Engineer: The target is a CdiI immunity protein domain-containing protein from Enterobacterales.

Target sequence: MKTNYCILGNNYHIENVENIYDEISALDFNKTELEEVTRLDEDLFQLALNDGVVVDIGWYPSFEEGGEFIIQMIQNSDWDHPIIKISSGWDKNELIEKLNIVLEQLPFCLKS

Starting nanobody, numbered sequentially: QVQLQESGGGLVQAGGSLRLSCTTSGRIDRIYALSWFRQAPGEEREFVGAIIVSSGETYYADSVKGRFTISRDNAKNTFYLQMNSLKTEDTAVYYCAALRGEKPPDSPEWYSYWGQGTQVTVSS

The predicted pose of the binder on its target:
């Protein structure tokens, strides 16, 4: 069972992963928001664990300069009451920092 | 990118039927749900119904359940809204939409991809 993941250039040990979708690691943060804007939709990253926890990242408003990444941790499909909801601007280091805050809440997630 | 285009709107008398079509193209291989929404003047966009692509399961708003049916033709990359027993309250601009990530399909705030809309007018 796979437990090691590379996300935004960092290695993580994450247990009990049911599914992972990662288009956010392919973004080129050396480009401007406008240069990447056609890639910035609601479905950039989704990590689903076997226990019903989901970590989700999308860009809102979709396809718009001046938007932001929204990082959410959801339990048991309760999107109305996320456990965590935080935002990041167009900056790779900020995005990594914010994602790490969320991933640290998972029971068996260690940054390598 | 997902592209969506509605067609089939028009004027119909109450009790009548219409079928709307939505043709999809682009990155359609990662679509979780395909949905219909509608908006009457001065109102918020309202969920009508959705089909989950992987399962074919359909969901409907209570106001249209039993009267409207969603179906899909995978060979044509087209999904449909069959509207029967139409009421004047069904008058609205109808939008098709696509949701890529698994999120609640009845909440319009999660959708990145929308059609331009087609007018349905139900006269008494």
């Amino acid at each position: 069972m796979k437990t090691n993941y590379c996300i935004l250039g960092n290695n993580y040990h994450i247990e009990n992963v049911e599914n992972i979708y990662d288009e956010i690691s392919a973004l080129d943060f050396n480009k401007t928001e406008l240069e990447e804007v056609t890639r910035l939709d609601e479905d950039l990253f989704q990590l689903a664990l076997n226990d019903g926890v989901v970590v989700d990242i999308g860009w809102y408003p979709s396809f718009e300069e001046g938007g932001e990444f929204i990082i959410q941790m959801i339990q048991n499909s309760d999107w109305d009451h996320p456990i965590i909801k935080i935002s990041s601007g167009w900056d790779k280091n900020e995005l990594i920092e914010k994602l790490n805050i969320v991933l640290e809440q998972l029971p068996f997630c260690l940054k390598s | 990118q997902v592209q969506l285009q509605e067609s089939g709107g028009g004027l119909v008398q109450a009790g009548g039927s219409l079928r709307l079509s939505c043709t999809t193209s682009g990155r359609i291989d990662r679509i979780y749900a395909l949905s219909w929404f509608r908006q009457a003047p001065g109102e918020e966009r309202e969920f009508v119904g959705a089909i989950i692509v992987s399962s074919g399961e359909t969901y409907y708003a209570d106001s249209v359940k039993g009267r409207f049916t969603i179906s899909r033709d995978n060979a044509k990359n087209t999904f449909y809204l069959q509207m029967n027993s139409l009421k004047t309250e069904d008058t609205a601009v109808y939008y098709c939409a696509a949701l890529r990530g698994e999120k609640p399909p009845d909440s319009p705030e999660w959708y990145s991809y929308w059609g331009q809309g087609t007018q349905v007018t139900v006269s008494s």

Analyst: All the structures and outcomes here are computed predictions, not measurements.

Engineer: The first step is R100K, in the binder's CDR3. Is that good or bad for predicted binding?

Analyst: Good, so this variant becomes the parent sequence. Lysine keeps arginine's salt bridge to target D41, its backbone hydrogen bond to E42 and its packing against D43. It gives up a hydrogen bond to target Y21 and a salt bridge to D43, so the contacts alone don't explain the gain.

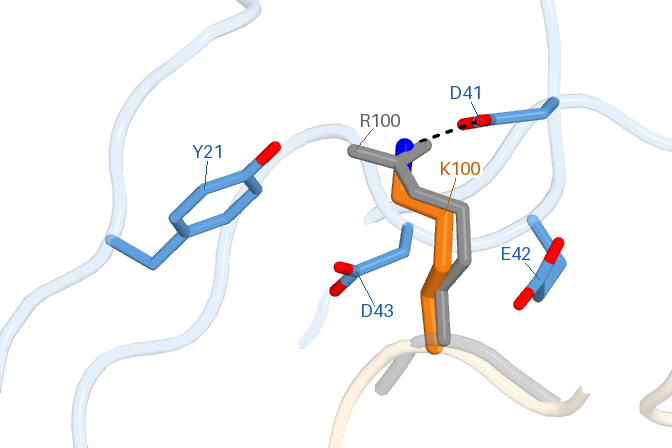
R100K is shown with the old side chain in gray, the new one in orange, and target Y21, D41, E42 and D43 in blue. Dashes in these pictures mark polar contacts in a single prediction; some don't hold up in repeat predictions, and the text doesn't count them.

Engineer: Is S112K, also in CDR3, a predicted improvement or a regression?

Analyst: A large regression. Serine sits against target D41 and F63 and hydrogen-bonds to S62 and to E42, including its backbone. With lysine, the binder can't be placed reliably, perhaps because the long side chain doesn't fit there.

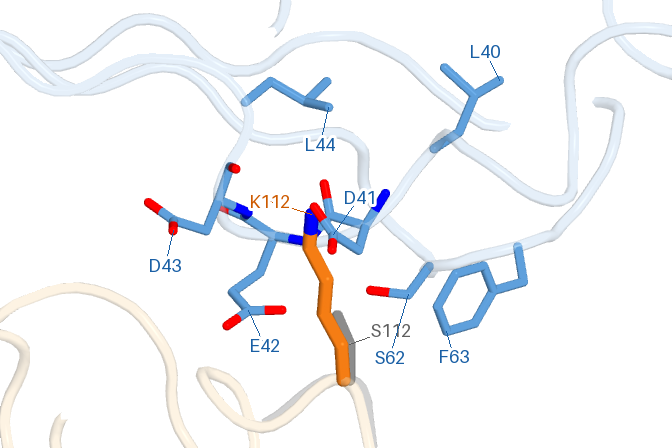
S112K is overlaid on the parent pose beside target D41, E42, S62 and F63.

Engineer: Hypothetically, would K103R in the same loop make binding worse or better?

Analyst: Worse, by the prediction. Lysine hydrogen-bonds to the backbone of target E42, pairs with D56 and rests against W79. Arginine keeps all that, adding a salt bridge to D43 and packing against E42 and D43. Those contacts don't account for the decline, though the bulkier charged tip may fit less comfortably.

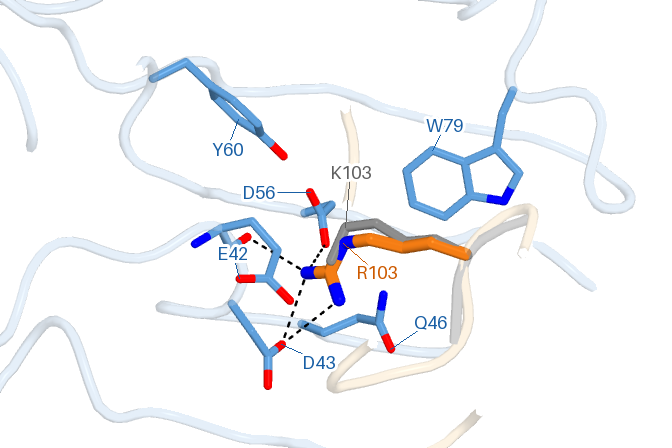
K103R is shown with target E42, D43, D56 and W79.

Engineer: Next door, is P104A good or bad for binding?

Analyst: Very bad, in the model. Proline lies against target W79, and alanine leaves no trustworthy binding geometry. Proline's ring also restricts the backbone, so the change may cost both a nonpolar contact and the shape of CDR3.

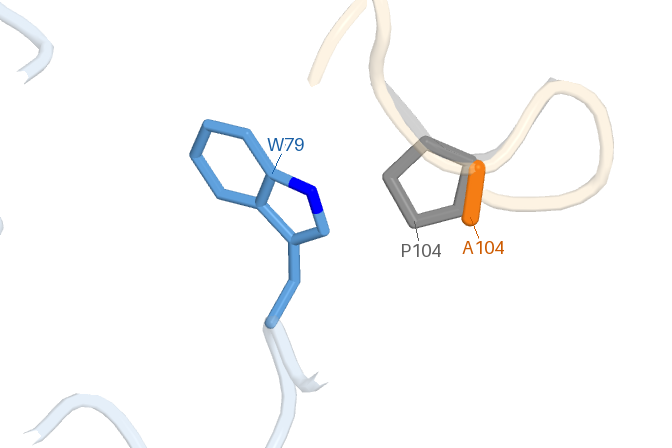
P104A is overlaid on the parent pose next to target W79.

Engineer: Is a larger ring there, P104Y, an improvement or a regression?

Analyst: A large predicted regression. Tyrosine could in principle stack on target W79 where proline packs, but no dependable complex emerges. An aromatic ring apparently can't substitute for proline's.

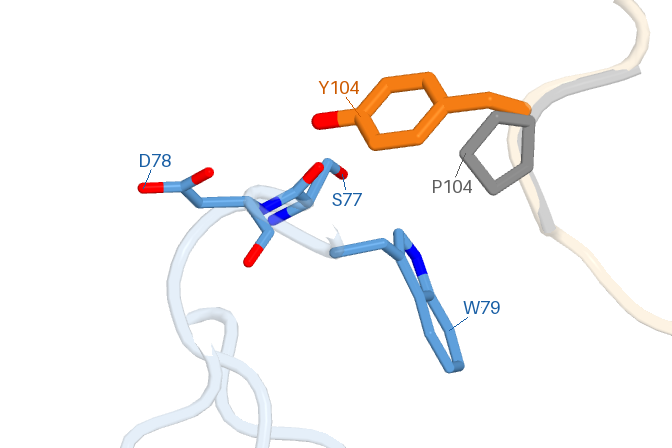
P104Y is overlaid on the parent pose near target S77, D78 and W79.

Engineer: Would K100P be expected to make the binder worse or better?

Analyst: Far worse, with no clear placement on the target. Proline has no charge to replace lysine's salt bridge to target D41. It may also bend the stretch of backbone that hydrogen-bonds to E42 and disturb the packing on D43.

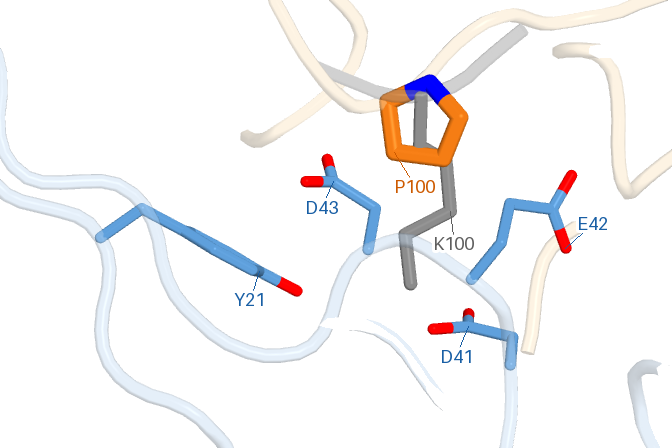
K100P is shown with target Y21, D41, E42 and D43.

Engineer: Over in CDR1, is R30V good or bad for predicted binding?

Analyst: Bad. Arginine packs against target Y21 and forms a salt bridge with D43, while valine only grazes Y21. Binder K100 gains packing and a hydrogen bond with Y21 and a salt bridge to target E23, but loses its backbone bond to E42. Binder S112 also loses its hydrogen bond to target S62. Valine may be too short to cover the tyrosine ring.

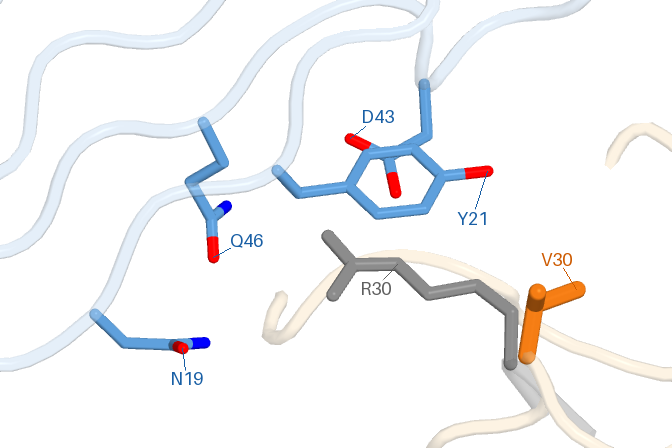
R30V is shown with target N19, Y21, D43 and Q46.

Engineer: Back in CDR3, is P104I an improvement or a regression over the parent sequence?

Analyst: A large regression in predicted binding. Isoleucine is nonpolar, like the proline that meets target W79, yet the model can't settle on a complex. Together with alanine and tyrosine, this suggests that the position depends on proline's particular shape.

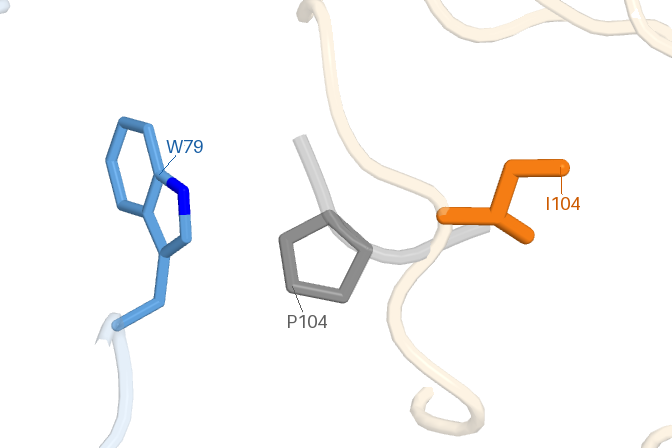
P104I is overlaid on the parent pose next to target W79.

Engineer: Would W110S, further along CDR3, make binding worse or better?

Analyst: Far worse, as modelled. Tryptophan packs against target Y60 and W79, and with serine the binding arrangement becomes uncertain. A small polar side chain probably can't cover that broad aromatic surface.

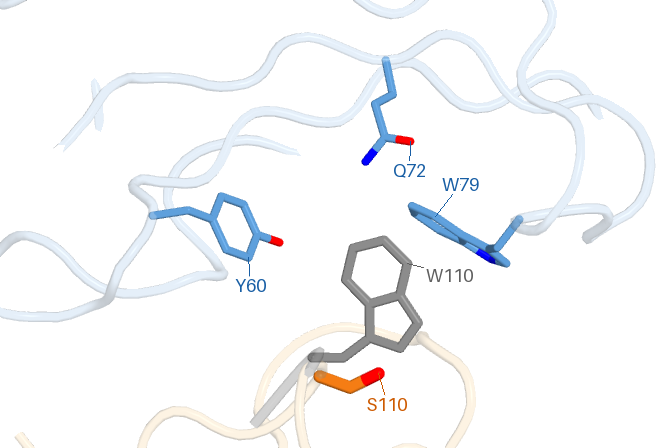
W110S is shown with target Y60, Q72 and W79.

Engineer: Is S112N good or bad for computed binding?

Analyst: Very bad, and no reliable complex is predicted. Asparagine can form hydrogen bonds, as serine does with target E42 and S62, but it is larger and holds its polar atoms further out. Even that modest growth seems too much.

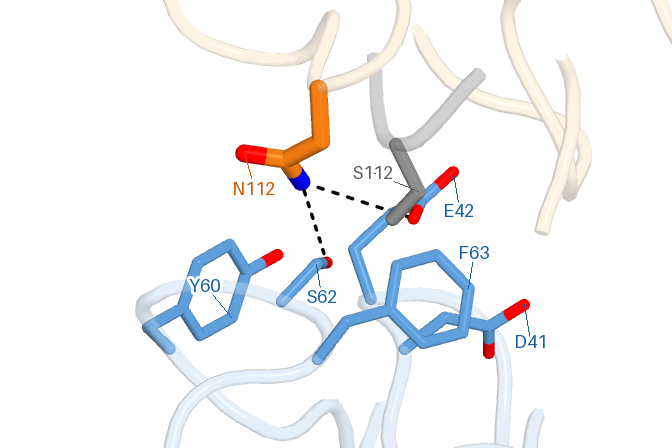
S112N is shown with target D41, E42, Y60, S62 and F63.

Engineer: And is S112H an improvement or a regression?

Analyst: A large predicted regression, leaving the binder's position unresolved. Histidine's rigid ring probably crowds the spot where serine tucks against target D41 and F63.

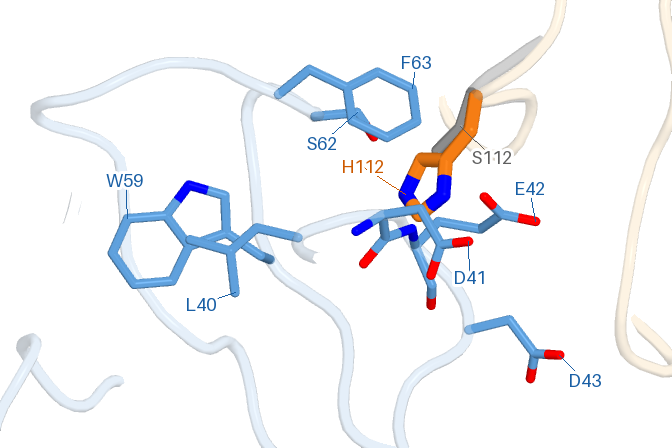
S112H is overlaid on the parent pose beside target D41, E42, S62 and F63.

Engineer: Would K103S make predicted binding worse or better?

Analyst: Far worse, with no convincing bound structure. Serine lacks the charge that lysine offers target D56, and it is probably too short to reach the E42 backbone or lie along W79.

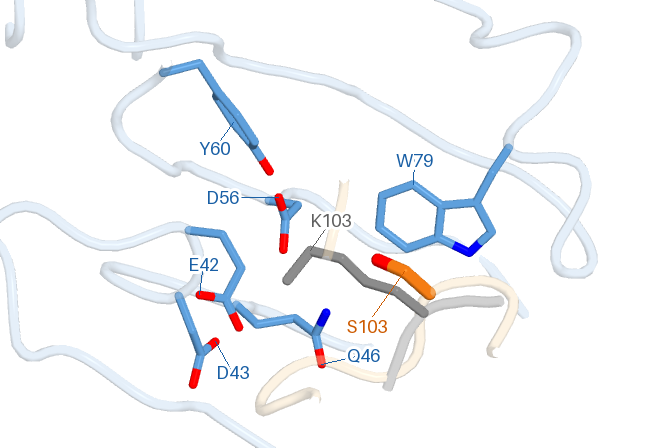
K103S is overlaid on the parent pose among target E42, D43, D56 and W79.

Engineer: Is S112R good or bad for binding?

Analyst: Very bad in the prediction, which gives no secure placement. Arginine might look suited to acidic target D41 and E42, both of which serine touches. But every larger replacement here fares badly, charged or not, so space seems to matter more than charge.

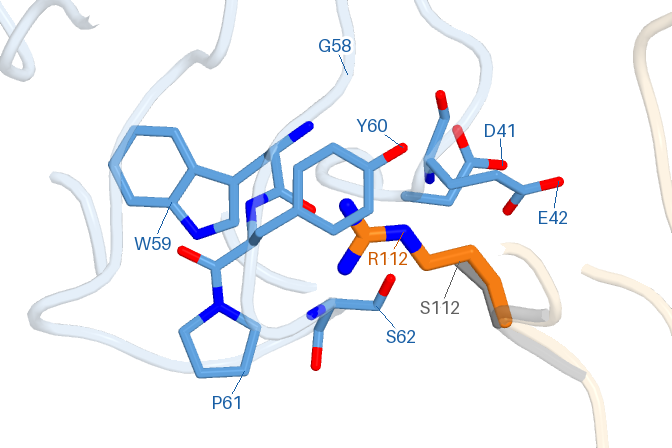
S112R is overlaid on the parent pose beside target D41, E42, Y60 and S62.

Engineer: Is R30M, in CDR1, an improvement or a regression?

Analyst: A predicted improvement, and it joins R100K in the parent sequence. Methionine drops arginine's salt bridge to target D43 but still packs against Y21. As in the valine variant, binder K100 gains contacts with target Y21 and E23 and loses its backbone bond to E42. The advantage over valine may therefore come from a longer, flexible nonpolar chain that reaches Y21, although binder S112 also keeps its bond to target S62 this time.

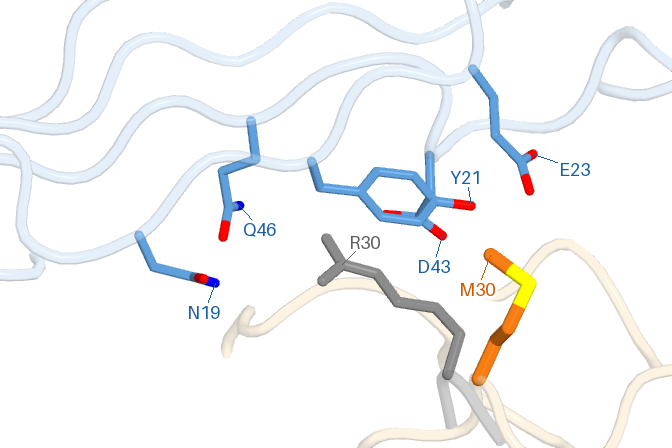
R30M is shown with target N19, Y21, E23, D43 and Q46.

Engineer: On that parent sequence, would K103M make binding worse or better?

Analyst: Far worse, by the model, and the complex is poorly defined. Lysine now forms salt bridges with target D43 and D56, hydrogen-bonds to Y60 and the E42 backbone, and packs against W79. Methionine has similar reach but no charged tip, which suggests that those polar interactions matter.

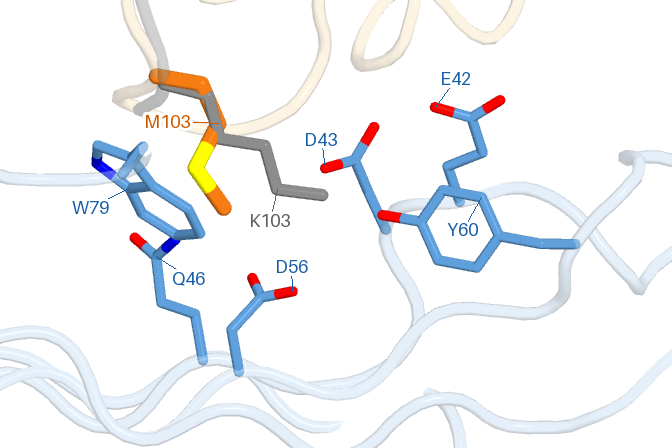
K103M is overlaid on the parent pose among target E42, D43, D56, Y60 and W79.

Engineer: Is G101R, in CDR3, good or bad for predicted binding?

Analyst: Very bad. Glycine's backbone hydrogen bond to target D43 gives way to a salt bridge with D43 and packing against Y21 and D43, while binder K100 stops packing on Y21. The contacts don't explain so large a drop. Another positive charge between binder K100 and K103 may be costly.

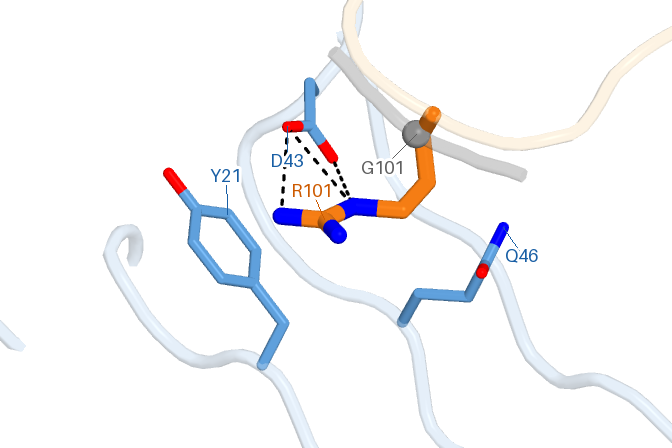
G101R is shown with target Y21, D43 and Q46.

Engineer: Is G101L an improvement or a regression?

Analyst: An improvement in predicted binding, so the change is kept. Leucine trades glycine's backbone bond to target D43 for packing against Y21, D43 and Q46, and binder K100 loses its salt bridge to target E23. Compared with arginine, this suggests that the space is better filled by an uncharged, nonpolar side chain.

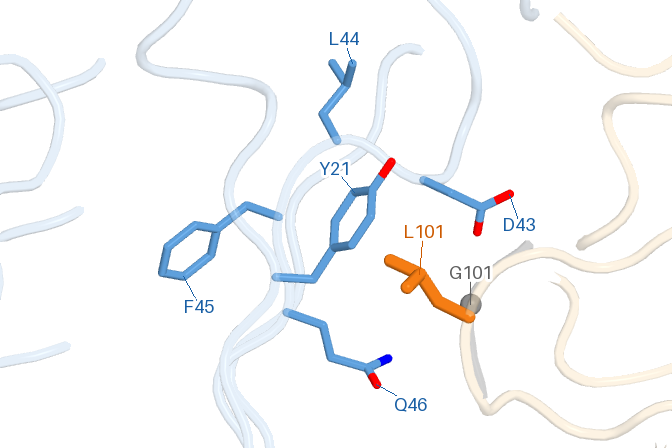
G101L is shown with target Y21, D43, L44, F45 and Q46.

Engineer: Which design ranks highest overall?

Analyst: The one carrying R30M, R100K and G101L. It is predicted to bind far better than the start, and its interface is modelled with confidence.

Its sequence is: QVQLQESGGGLVQAGGSLRLSCTTSGRIDMIYALSWFRQAPGEEREFVGAIIVSSGETYYADSVKGRFTISRDNAKNTFYLQMNSLKTEDTAVYYCAALKLEKPPDSPEWYSYWGQGTQVTVSS

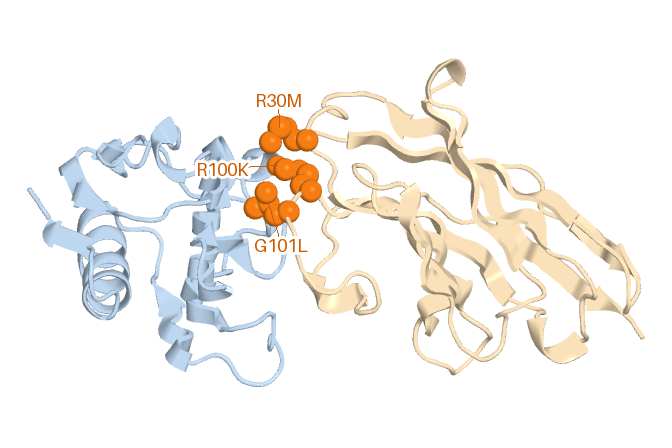
The whole final complex is shown with the target in pale blue, the binder in pale orange, and binder side chains M30, K100 and L101 as orange spheres.

Engineer: So what does this target want from a binder?

Analyst: The predictions favor an interface carried mostly by CDR3, matching the target's mix of acidic and aromatic residues. Lysines at binder positions 100 and 103 meet the acids, the first pairing with target D41 and the second with D43 and D56. Lysine ranks above arginine at both.

The aromatic residues favor nonpolar partners: binder M30 and L101 against target Y21, binder P104 against target W79, and binder W110 across target Y60 and W79. Position 112 favors a small serine that fits against target D41 and F63 and bonds to the E42 backbone. Binder E102 contacts target Q46, and binder Y113 contacts target D41 and F63, but no step tests either.

The predictions argue against enlarging S112, replacing P104, shrinking W110 to serine or removing the charge at 103, and against proline at 100, valine at 30 or arginine at 101. Even on this acidic surface, they favor side chains that fit over simply adding salt bridges.